# Mutating a minibinder against an Aureispira viral A-type inclusion protein

The target was the viral A-type inclusion protein from Aureispira, possibly a single domain of it.

Target sequence: MKYLFLCLAFIGLLTVACEEKAAEEDKTQVEDTADFKLSSQAEDLYQIVGEKHDTAMLLMKNIEQAKSALRLKMEGLETGAEKDAILDLLMALKKADDGMMNWMREFKSTELNDEEYKAMSEQEIMAYLKKEEQKIEQVHIDMLTSIENGKKFLEK

Starting binder: MDEEVKAEILKLLEKFLKKMKNSGDDDDEFFEEFRERATELLEEVKEAKSEEEIKEVLEKYEEEAIFPPPKYAFFFIQLIEIAMKKL

The two are predicted to dock like this:
Amino acid sequence: MKYLFLCLAFIGLLTVACEEKAAEEDKTQVEDTADFKLSSQAEDLYQIVGEKHDTAMLLMKNIEQAKSALRLKMEGLETGAEKDAILDLLMALKKADDGMMNWMREFKSTELNDEEYKAMSEQEIMAYLKKEEQKIEQVHIDMLTSIENGKKFLEK
Amino acid sequence: MDEEVKAEILKLLEKFLKKMKNSGDDDDEFFEEFRERATELLEEVKEAKSEEEIKEVLEKYEEEAIFPPPKYAFFFIQLIEIAMKKL
Repeated sequence: MKYLFLCLAFIGLLTVACEEKAAEEDKTQVEDTADFKLSSQAEDLYQIVGEKHDTAMLLMKNIEQAKSALRLKMEGLETGAEKDAILDLLMALKKADDGMMNWMREFKSTELNDEEYKAMSEQEIMAYLKKEEQKIEQVHIDMLTSIENGKKFLEK
Repeated sequence: MDEEVKAEILKLLEKFLKKMKNSGDDDDEFFEEFRERATELLEEVKEAKSEEEIKEVLEKYEEEAIFPPPKYAFFFIQLIEIAMKKL
């Protein structure tokens, strides 16, 4: 990856329609608008989740670099403990890569999942985004761990 | 081939492209590259003659989905996953 790190906000214009009914009546909020917008609080959390994803994505090149170096080192090895250690490191790198890819497949962006968000209460939206923040944090940790372990092995 | 499944996937892709065209900054060169790739995906799905060919197209574009900025890679992968689930 040659591209610069970009922290892009998923910003729509905050259009305040003043729909007090959802706050007053203990009923599921349904907004009948042409464009879906998150609340200000949910938007802030959504941006945090996106920034964590974008930061972790920069590590994908480091995963590929570690995989390539480990594969090269393994080519000259006979079956044994050193080869087994490399295969374990390659498996951890693959699992970290798969973790990021699966997160991207499953996370509900507002752009592609507006109908699902419209059907959720504010509490449900906030709970979902907090859960997804924790997931992407773990994905980032798994990527860092797999890269560091691969680097430590290669330095020997 | 179930033509209704193909039509649903095409509708998803067309809706997304139209939505991004209406909300995007036309001066953003990364946005233009993203639109180009999504348009190519749409055209290859149109040309597919079986659900297996559609699946092969989707898999190809998922493998190639890493491009800057990370936000656009994310949208592309998610779009492909939603389409894949319709098969």

All structures and effects below were computed predictions, and none was confirmed by experiment.

## Trial 1: p.Lys71His/p.Phe74Met

On binder helix 4, Lys71 grazed target Asp54, and Phe74 lay against target His53, Trp103, Met104, Phe107 and Ser109. Under these mutations, predicted affinity hardly moved, and the starting design was kept.

Met74 retained those partners except Ser109, while His71 grazed target Cys7 and Asp54. The binder shifted, and its Gln78 lost target Leu112 and Asn113. Flexible methionine probably replaced much of the ring's hydrophobic packing.

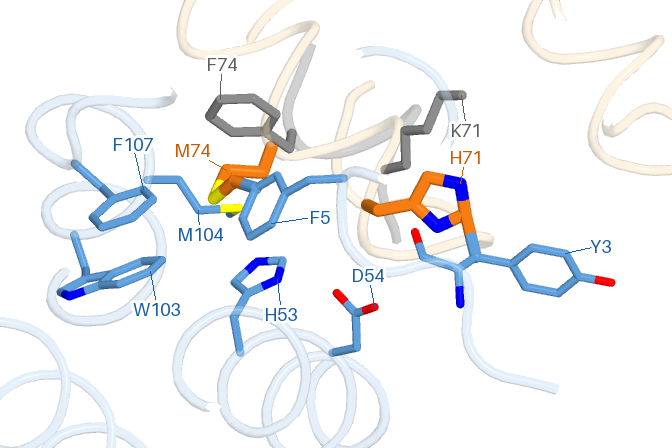
p.Lys71His/p.Phe74Met near target His53, Asp54, Trp103, Met104 and Phe107, with old side chains gray, new ones orange and target residues blue. These views use one predicted model apiece and draw its polar contacts as dashes; some don't hold up in repeat predictions, and the text doesn't count them.

## Trial 2: p.Lys19Arg/p.Ile82Ala

Lys19 on binder helix 1 hydrogen-bonded to the target's Glu111 backbone, and Ile82 on helix 4 rested on target Leu112. The variant was predicted to bind less strongly and was dropped.

In a shifted pose, Arg19 only brushed target Ile11, and Ala82 made no lasting contact. Binder Glu81 gained a salt bridge to target Arg105, but binder Gln78 and Leu79 left target Leu112. Uncovering that leucine may explain the decline.

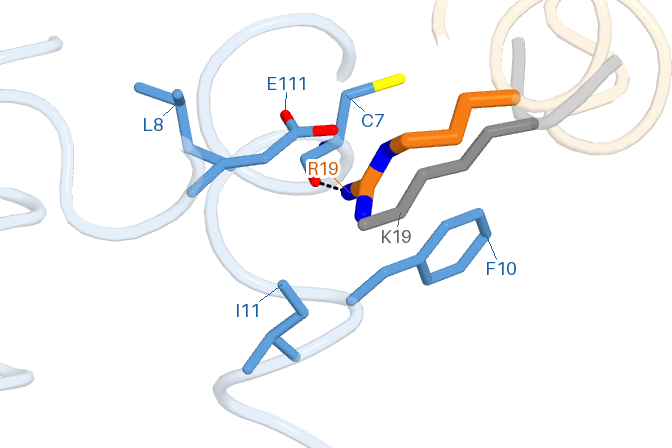
p.Lys19Arg with target Ile11 and Glu111, the old binder superimposed on the new pose.

## Trial 3: p.Phe16Met/p.Gln78Glu

Binder Phe16 (helix 1) and Gln78 (helix 4) both touched target Leu112. Gln78 also hydrogen-bonded to target Ser109, Asn113 and the Phe107 and Ser109 backbone. Grafting these mutations onto the best design so far greatly loosened its predicted grip.

No reliable complex emerged. Glutamate cannot donate hydrogen bonds as an amide does, a plausible cause, although Met16 may have contributed.

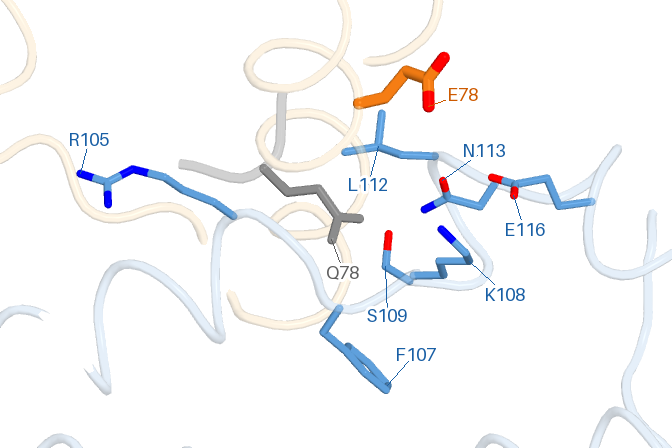
p.Gln78Glu overlaid on the earlier pose, beside target Phe107, Ser109, Leu112 and Asn113.

## Trial 4: p.Glu62Lys/p.Ala73Ser

Glu62 on binder helix 3 formed a salt bridge with target Arg105, and Ala73 on helix 4 grazed target Met57. Under this pair, predicted affinity fell steeply.

The binder could not be placed with confidence. Lys62 would have set a positive charge against the arginine, so repulsion seemed likely, though the serine's share was unknown.

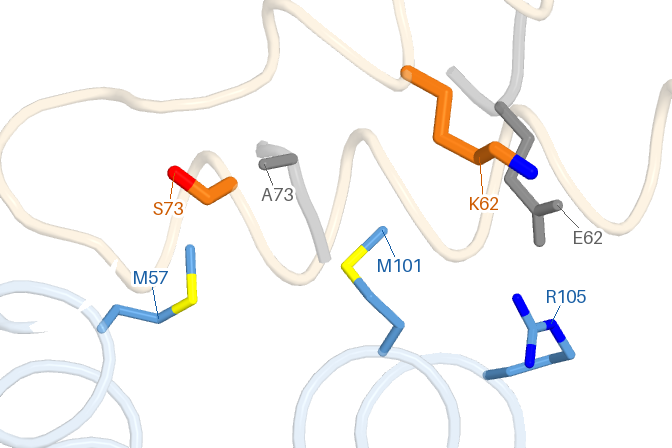
p.Glu62Lys/p.Ala73Ser with target Met57, Met101 and Arg105.

## Trial 5: p.Phe75Gln/p.Gln78Asn

On binder helix 4, Phe75 lay against target Glu111, and Gln78 hydrogen-bonded along the target's Phe107–Asn113 stretch. The variant was predicted to bind far more strongly and became the best design so far.

The binder repositioned, leaving Gln75 in light contact with target Ser109, Glu111 and Leu112. Asn78 bonded to target Asn113 and the Arg105 and Phe107 backbone, and binder Lys15 gained a salt bridge to target Asp114. The shorter amide may have seated the helix better, and glutamine may have suited the charged Glu111 better than a ring. Neither mutation was tested alone.

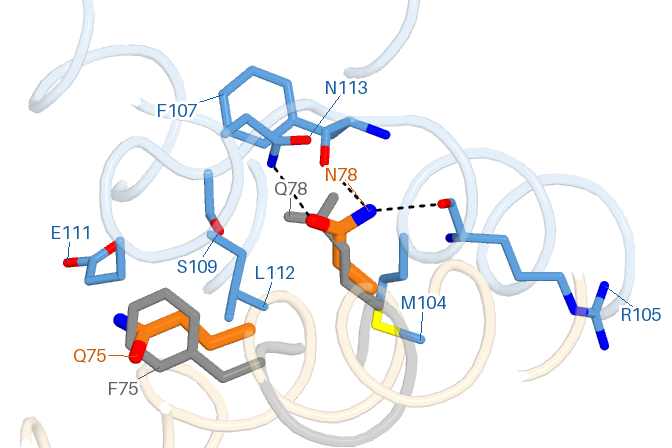
p.Phe75Gln/p.Gln78Asn with target Arg105, Phe107, Glu111, Leu112 and Asn113.

## Trial 6: p.Met20Gln/p.Ile82Phe

Met20 on binder helix 1 had no persistent target contact, while Ile82 touched target Leu112. Adding both mutations to the best design so far loosened its modelled grip.

Phe82 still reached Leu112, but the pose moved, and binder Asn78 traded its bonds with target Arg105 and Asn113 for others with Met104 and Ser109. The larger ring may have displaced the helix, or Gln20 may have disturbed the binder's own packing.

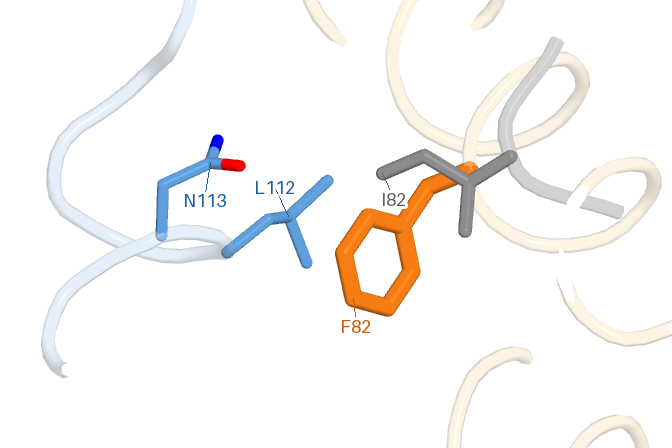
p.Ile82Phe beside target Leu112 and Asn113.

## Trial 7: p.Ile77Gln/p.Glu81Trp

On binder helix 4, Ile77 nestled against target Met101, Met104 and Arg105. Glu81 touched that arginine and lay near the like-charged target Glu106. Under these mutations, computed affinity dropped sharply.

The prediction gave no dependable arrangement. A polar amide against the methionines, or a bulky indole beside the arginine, probably outweighed any relief of charge repulsion.

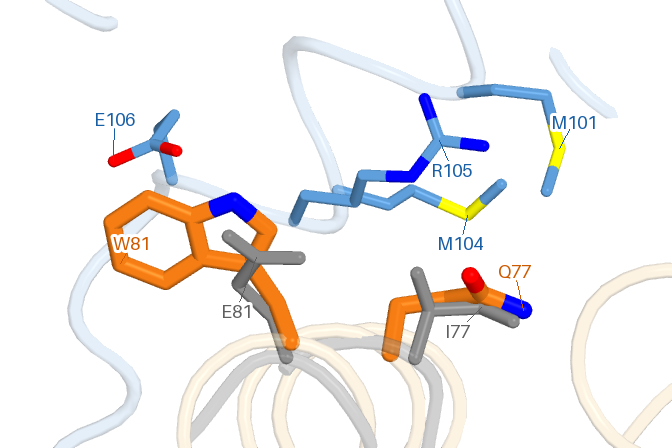
p.Ile77Gln/p.Glu81Trp overlaid on the earlier pose, with target Met101, Met104, Arg105 and Glu106.

## Trial 8: p.Glu62Leu/p.Ile66Ser

Binder Glu62 paired with target Arg105, and Ile66, in a binder loop, skimmed target Met57, Met60 and Met101. The variant was expected to bind less strongly.

Leu62 touched Arg105 but could not form a salt bridge. Ser66 made no stable contact, and binder Ile77 lost target Met101. Both the charge pairing and the hydrophobic cover may have mattered.

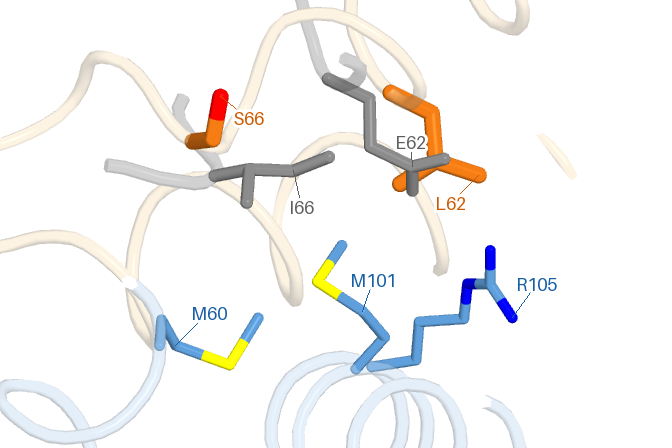
p.Glu62Leu/p.Ile66Ser with target Met60, Met101 and Arg105.

## Trial 9: p.Pro70Ala/p.Phe74His

Pro70 on binder helix 4 rested on target Asp54, Met57 and Leu58, and Phe74 on target His53, Trp103, Met104, Phe107 and Ser109. Grafting this pair onto the best design so far improved its predicted grip, and both mutations were carried forward.

In the adjusted pose, Ala70 kept Asp54 and Met57. His74 kept Met104, Phe107 and Ser109 and added a hydrogen bond to the Phe107 backbone, while binder Asn78 gained bonds to target Ser109. Histidine probably combined ring packing with polar bonding, and alanine may have let the helix settle.

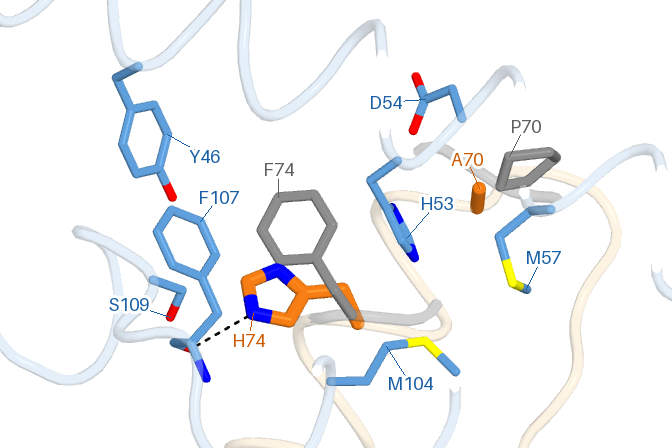
p.Pro70Ala/p.Phe74His with target Asp54, Met57, Met104, Phe107 and Ser109.

## Trial 10: p.Lys15Arg/p.Asn22Arg

On binder helix 1, Lys15 formed a salt bridge with target Asp114, and Asn22 had no regular target partner. Under these mutations, predicted affinity moved far downward.

Arg15 kept the bridge, and Arg22 found no partner. Binder His74 lost target Ser109 and its bond to the Phe107 backbone, and binder Gln75 left target Glu111. Those losses may have mattered, but contacts at the mutated sites did not explain the fall.

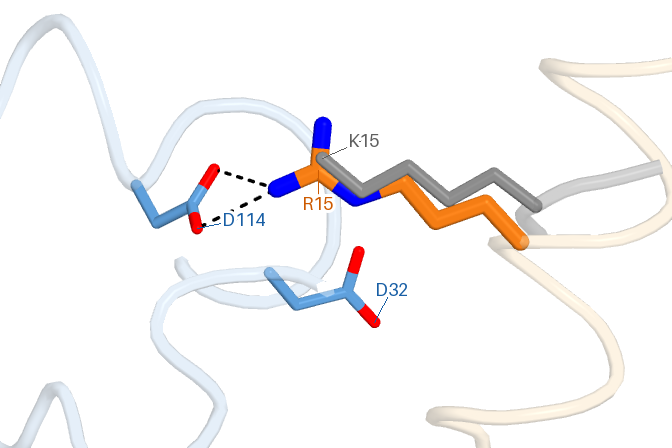
p.Lys15Arg with target Asp32 and Asp114.

## Trial 11: p.Asn22Arg/p.Ile77Val

Binder Asn22 lacked a lasting contact, whereas Ile77 sat on target Met101, Met104 and Arg105. The variant was predicted to bind about as strongly and was not adopted.

Val77 kept the same partners, suggesting that a smaller branched hydrophobe could serve, and Arg22 stayed free. Binder Lys15 lost its bridge to target Asp114 at no evident net cost.

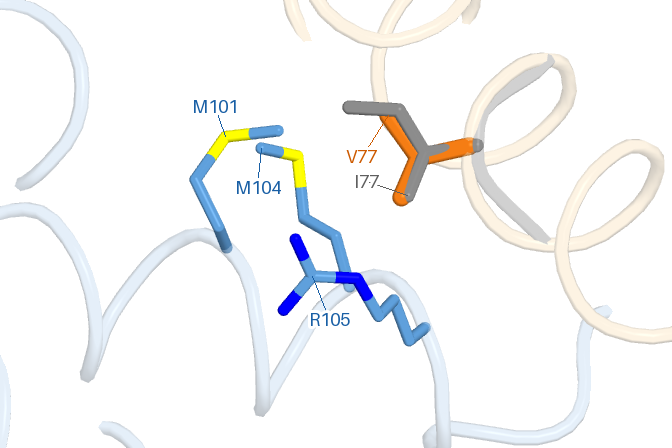
p.Ile77Val against target Met101, Met104 and Arg105.

## Trial 12: p.Ile77Val/p.Ile82Phe

Binder Ile77 covered target Met101, Met104 and Arg105, while Ile82 now only grazed target Leu112 and Asn113. Introducing these mutations into the best design so far severely loosened its modelled grip.

Val77 lost Met101, and Phe82 pressed on Leu112. As the pose shifted, binder Lys15, Phe16 and Lys19 lost contacts with target Asp114, Leu112 and Glu111, respectively. Since valine had been tolerated in trial 11, the ring was the likelier cause, perhaps by crowding out helix 1.

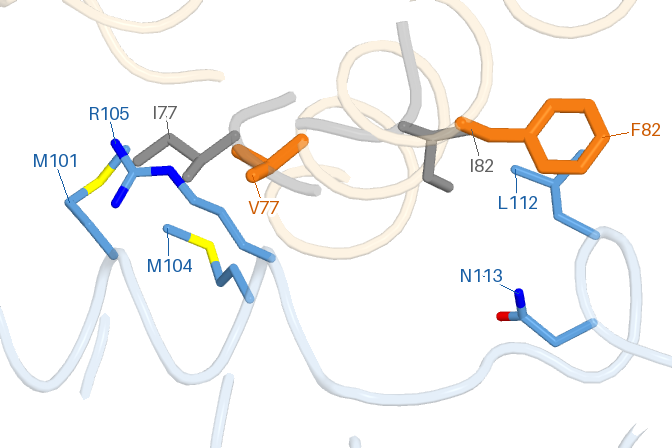
p.Ile77Val/p.Ile82Phe with target Met101, Met104, Arg105, Leu112 and Asn113.

## Trial 13: p.Ala73Leu/p.His74Asn

Binder Ala73 lightly touched target Met57 and Met104. His74 lay on target Met104, Phe107 and Ser109 and bonded to the Phe107 backbone. Under this pair, computed affinity fell a long way.

No trustworthy pose was found. Leucine may have been too large for the space, and asparagine, though polar, lacked the ring's packing surface.

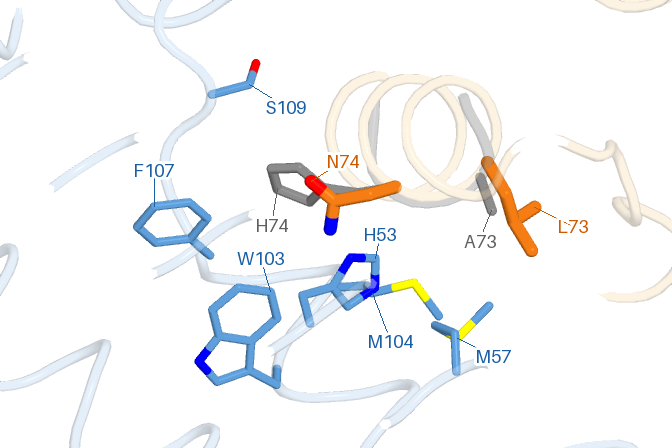
p.Ala73Leu/p.His74Asn overlaid on the earlier pose, with target Met57, Met104, Phe107 and Ser109.

## Trial 14: p.His74Leu/p.Ile77Val

Binder His74 held the target's Phe107 backbone, and Ile77 met target Met101, Met104 and Arg105. The variant was predicted to bind less strongly.

Val77 kept its partners, and Leu74 lay against target His53, Trp103, Met104 and Phe107 without a hydrogen bond. Binder Asn78 lost its bond to the target's Ser109 backbone, and binder Lys15 lost its salt bridge. Hydrophobic packing apparently did not replace the polar contacts.

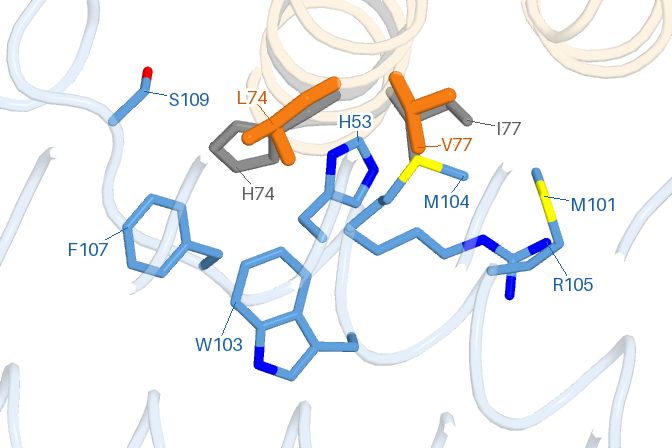
p.His74Leu/p.Ile77Val with target His53, Met101, Trp103, Met104 and Phe107.

## Trial 15: p.Phe16Met/p.Leu79Arg

Binder Phe16 and Leu79, from helices 1 and 4, both leaned on target Leu112. Grafting these mutations onto the best design so far greatly weakened its predicted grip.

The binder's placement was too uncertain to read contacts. Arginine probably suited this hydrophobic cluster poorly, although Met16 had also featured in the steep decline of trial 3.

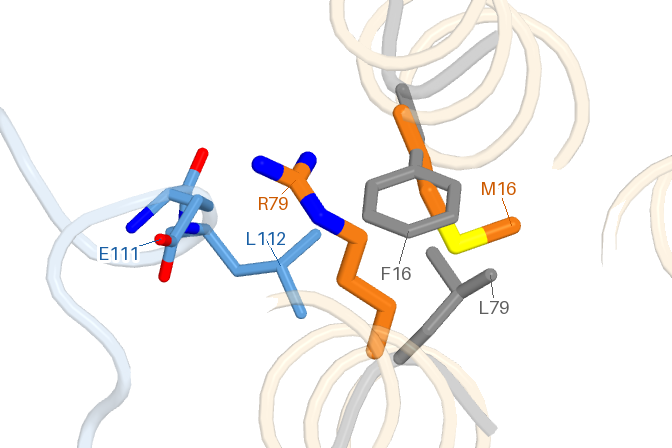
p.Phe16Met/p.Leu79Arg overlaid on the earlier pose, beside target Glu111 and Leu112.

## Trial 16: p.Phe16His/p.His74Leu

Binder Phe16 touched target Leu112, and His74 bonded to the target's Phe107 backbone. Under these mutations, modelled affinity dropped steeply.

His16 still met Leu112. Leu74 packed as in trial 14, again without the hydrogen bond, and binder Asn78 again lost the target's Ser109 backbone. The larger decline here suggested that position 16 preferred a nonpolar ring.

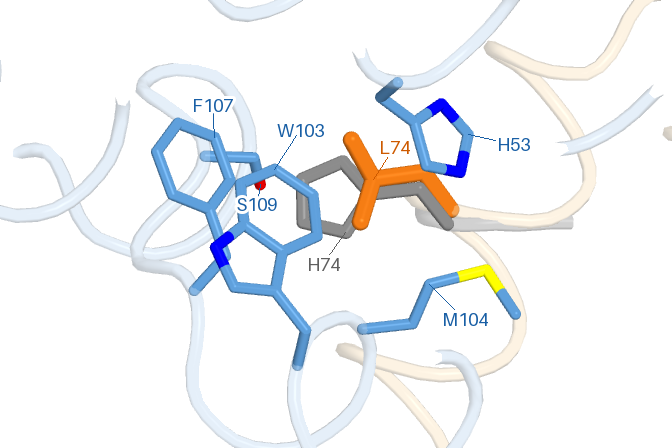
p.His74Leu with target His53, Trp103, Met104, Phe107 and Ser109.

## Trial 17: p.Lys19Ile/p.Ala70Pro

Binder Lys19 bonded to the target's Glu111 backbone and paired with target Asp114, while Ala70 rested on target Asp54 and Met57. The variant was expected to bind far less strongly.

Ile19 offered only packing, against target Glu111 and Leu112, and Pro70 kept only Met57. Binder His74 lost target Ser109 and its Phe107 backbone bond. Losing polar anchors on both helices was the likely reason.

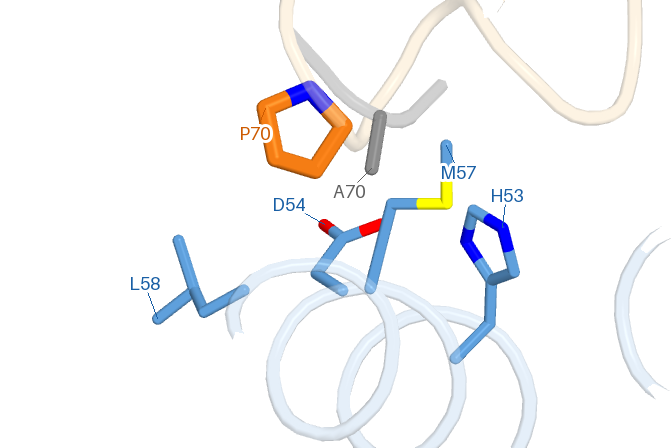
p.Ala70Pro with target His53, Asp54, Met57 and Leu58.

## Trial 18: p.Ala70Pro/p.Ile77Val

Binder Ala70 touched target Asp54 and Met57, and Ile77 touched target Met101, Met104 and Arg105. Adding these mutations to the best design so far loosened its predicted grip.

Pro70 had no lasting contact, and Val77 lost Met101. Binder His74 met target His53 and Trp103 and again lost its backbone bond, suggesting that alanine at 70 positioned the histidine better than proline did.

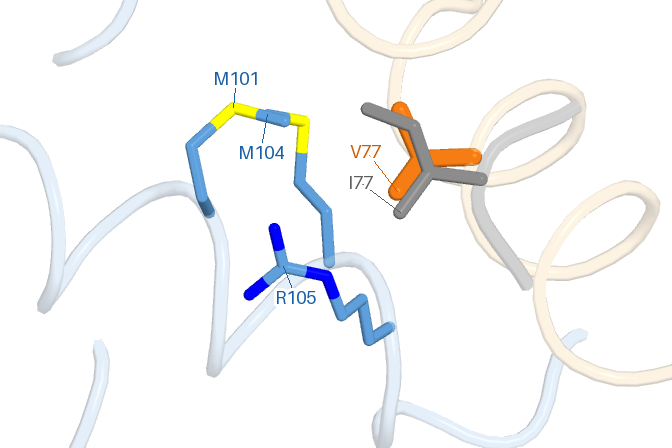
p.Ile77Val beside target Met101, Met104 and Arg105.

## The best design overall

The design from trial 9, carrying p.Pro70Ala/p.Phe74His/p.Phe75Gln/p.Gln78Asn, finished best. It had a confidently modelled interface and was predicted to bind far more strongly than the starting binder.

Final binder: MDEEVKAEILKLLEKFLKKMKNSGDDDDEFFEEFRERATELLEEVKEAKSEEEIKEVLEKYEEEAIFPPAKYAHQFINLIEIAMKKL

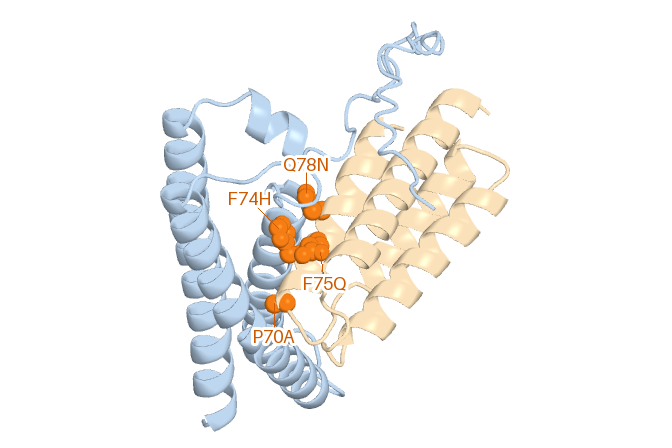
The final complex, with the target pale blue, the binder pale orange and side chains that differ from the start as orange spheres.

## What the predictions favored

Because mutations came in pairs, preferences at single positions remained inferences. Binder helix 4 carried most of the interface, and the predictions favored polar side chains facing the target's Phe107–Leu112 loop: a hydrogen-bonding ring at 74 (His), a short amide at 78 (Asn) and glutamine at 75. Toward the target's methionines, they favored small alanines at 70 and 73 and a branched hydrophobe at 77, where isoleucine was retained and valine brought no gain.

Target Leu112 was best served by binder Phe16 and Leu79, with a medium-sized Ile82 nearby. At the edges, the favored design paired binder Glu62 with target Arg105, Lys85 with target Glu106, and Lys19 and Lys15 with target Asp114, although the Lys15 bridge appeared dispensable.

The predictions disfavored variants that put charge at binder positions 78 or 79, glutamine at 77, or extra bulk at 73, 81 or 82. They also disfavored those that shrank Ile82, replaced Lys15, Phe16, Lys19 or Glu62, or restored Pro70 alongside His74. Once binder His74 had formed its hydrogen bond to the target's Phe107 backbone, every variant that lost it was predicted to bind more weakly.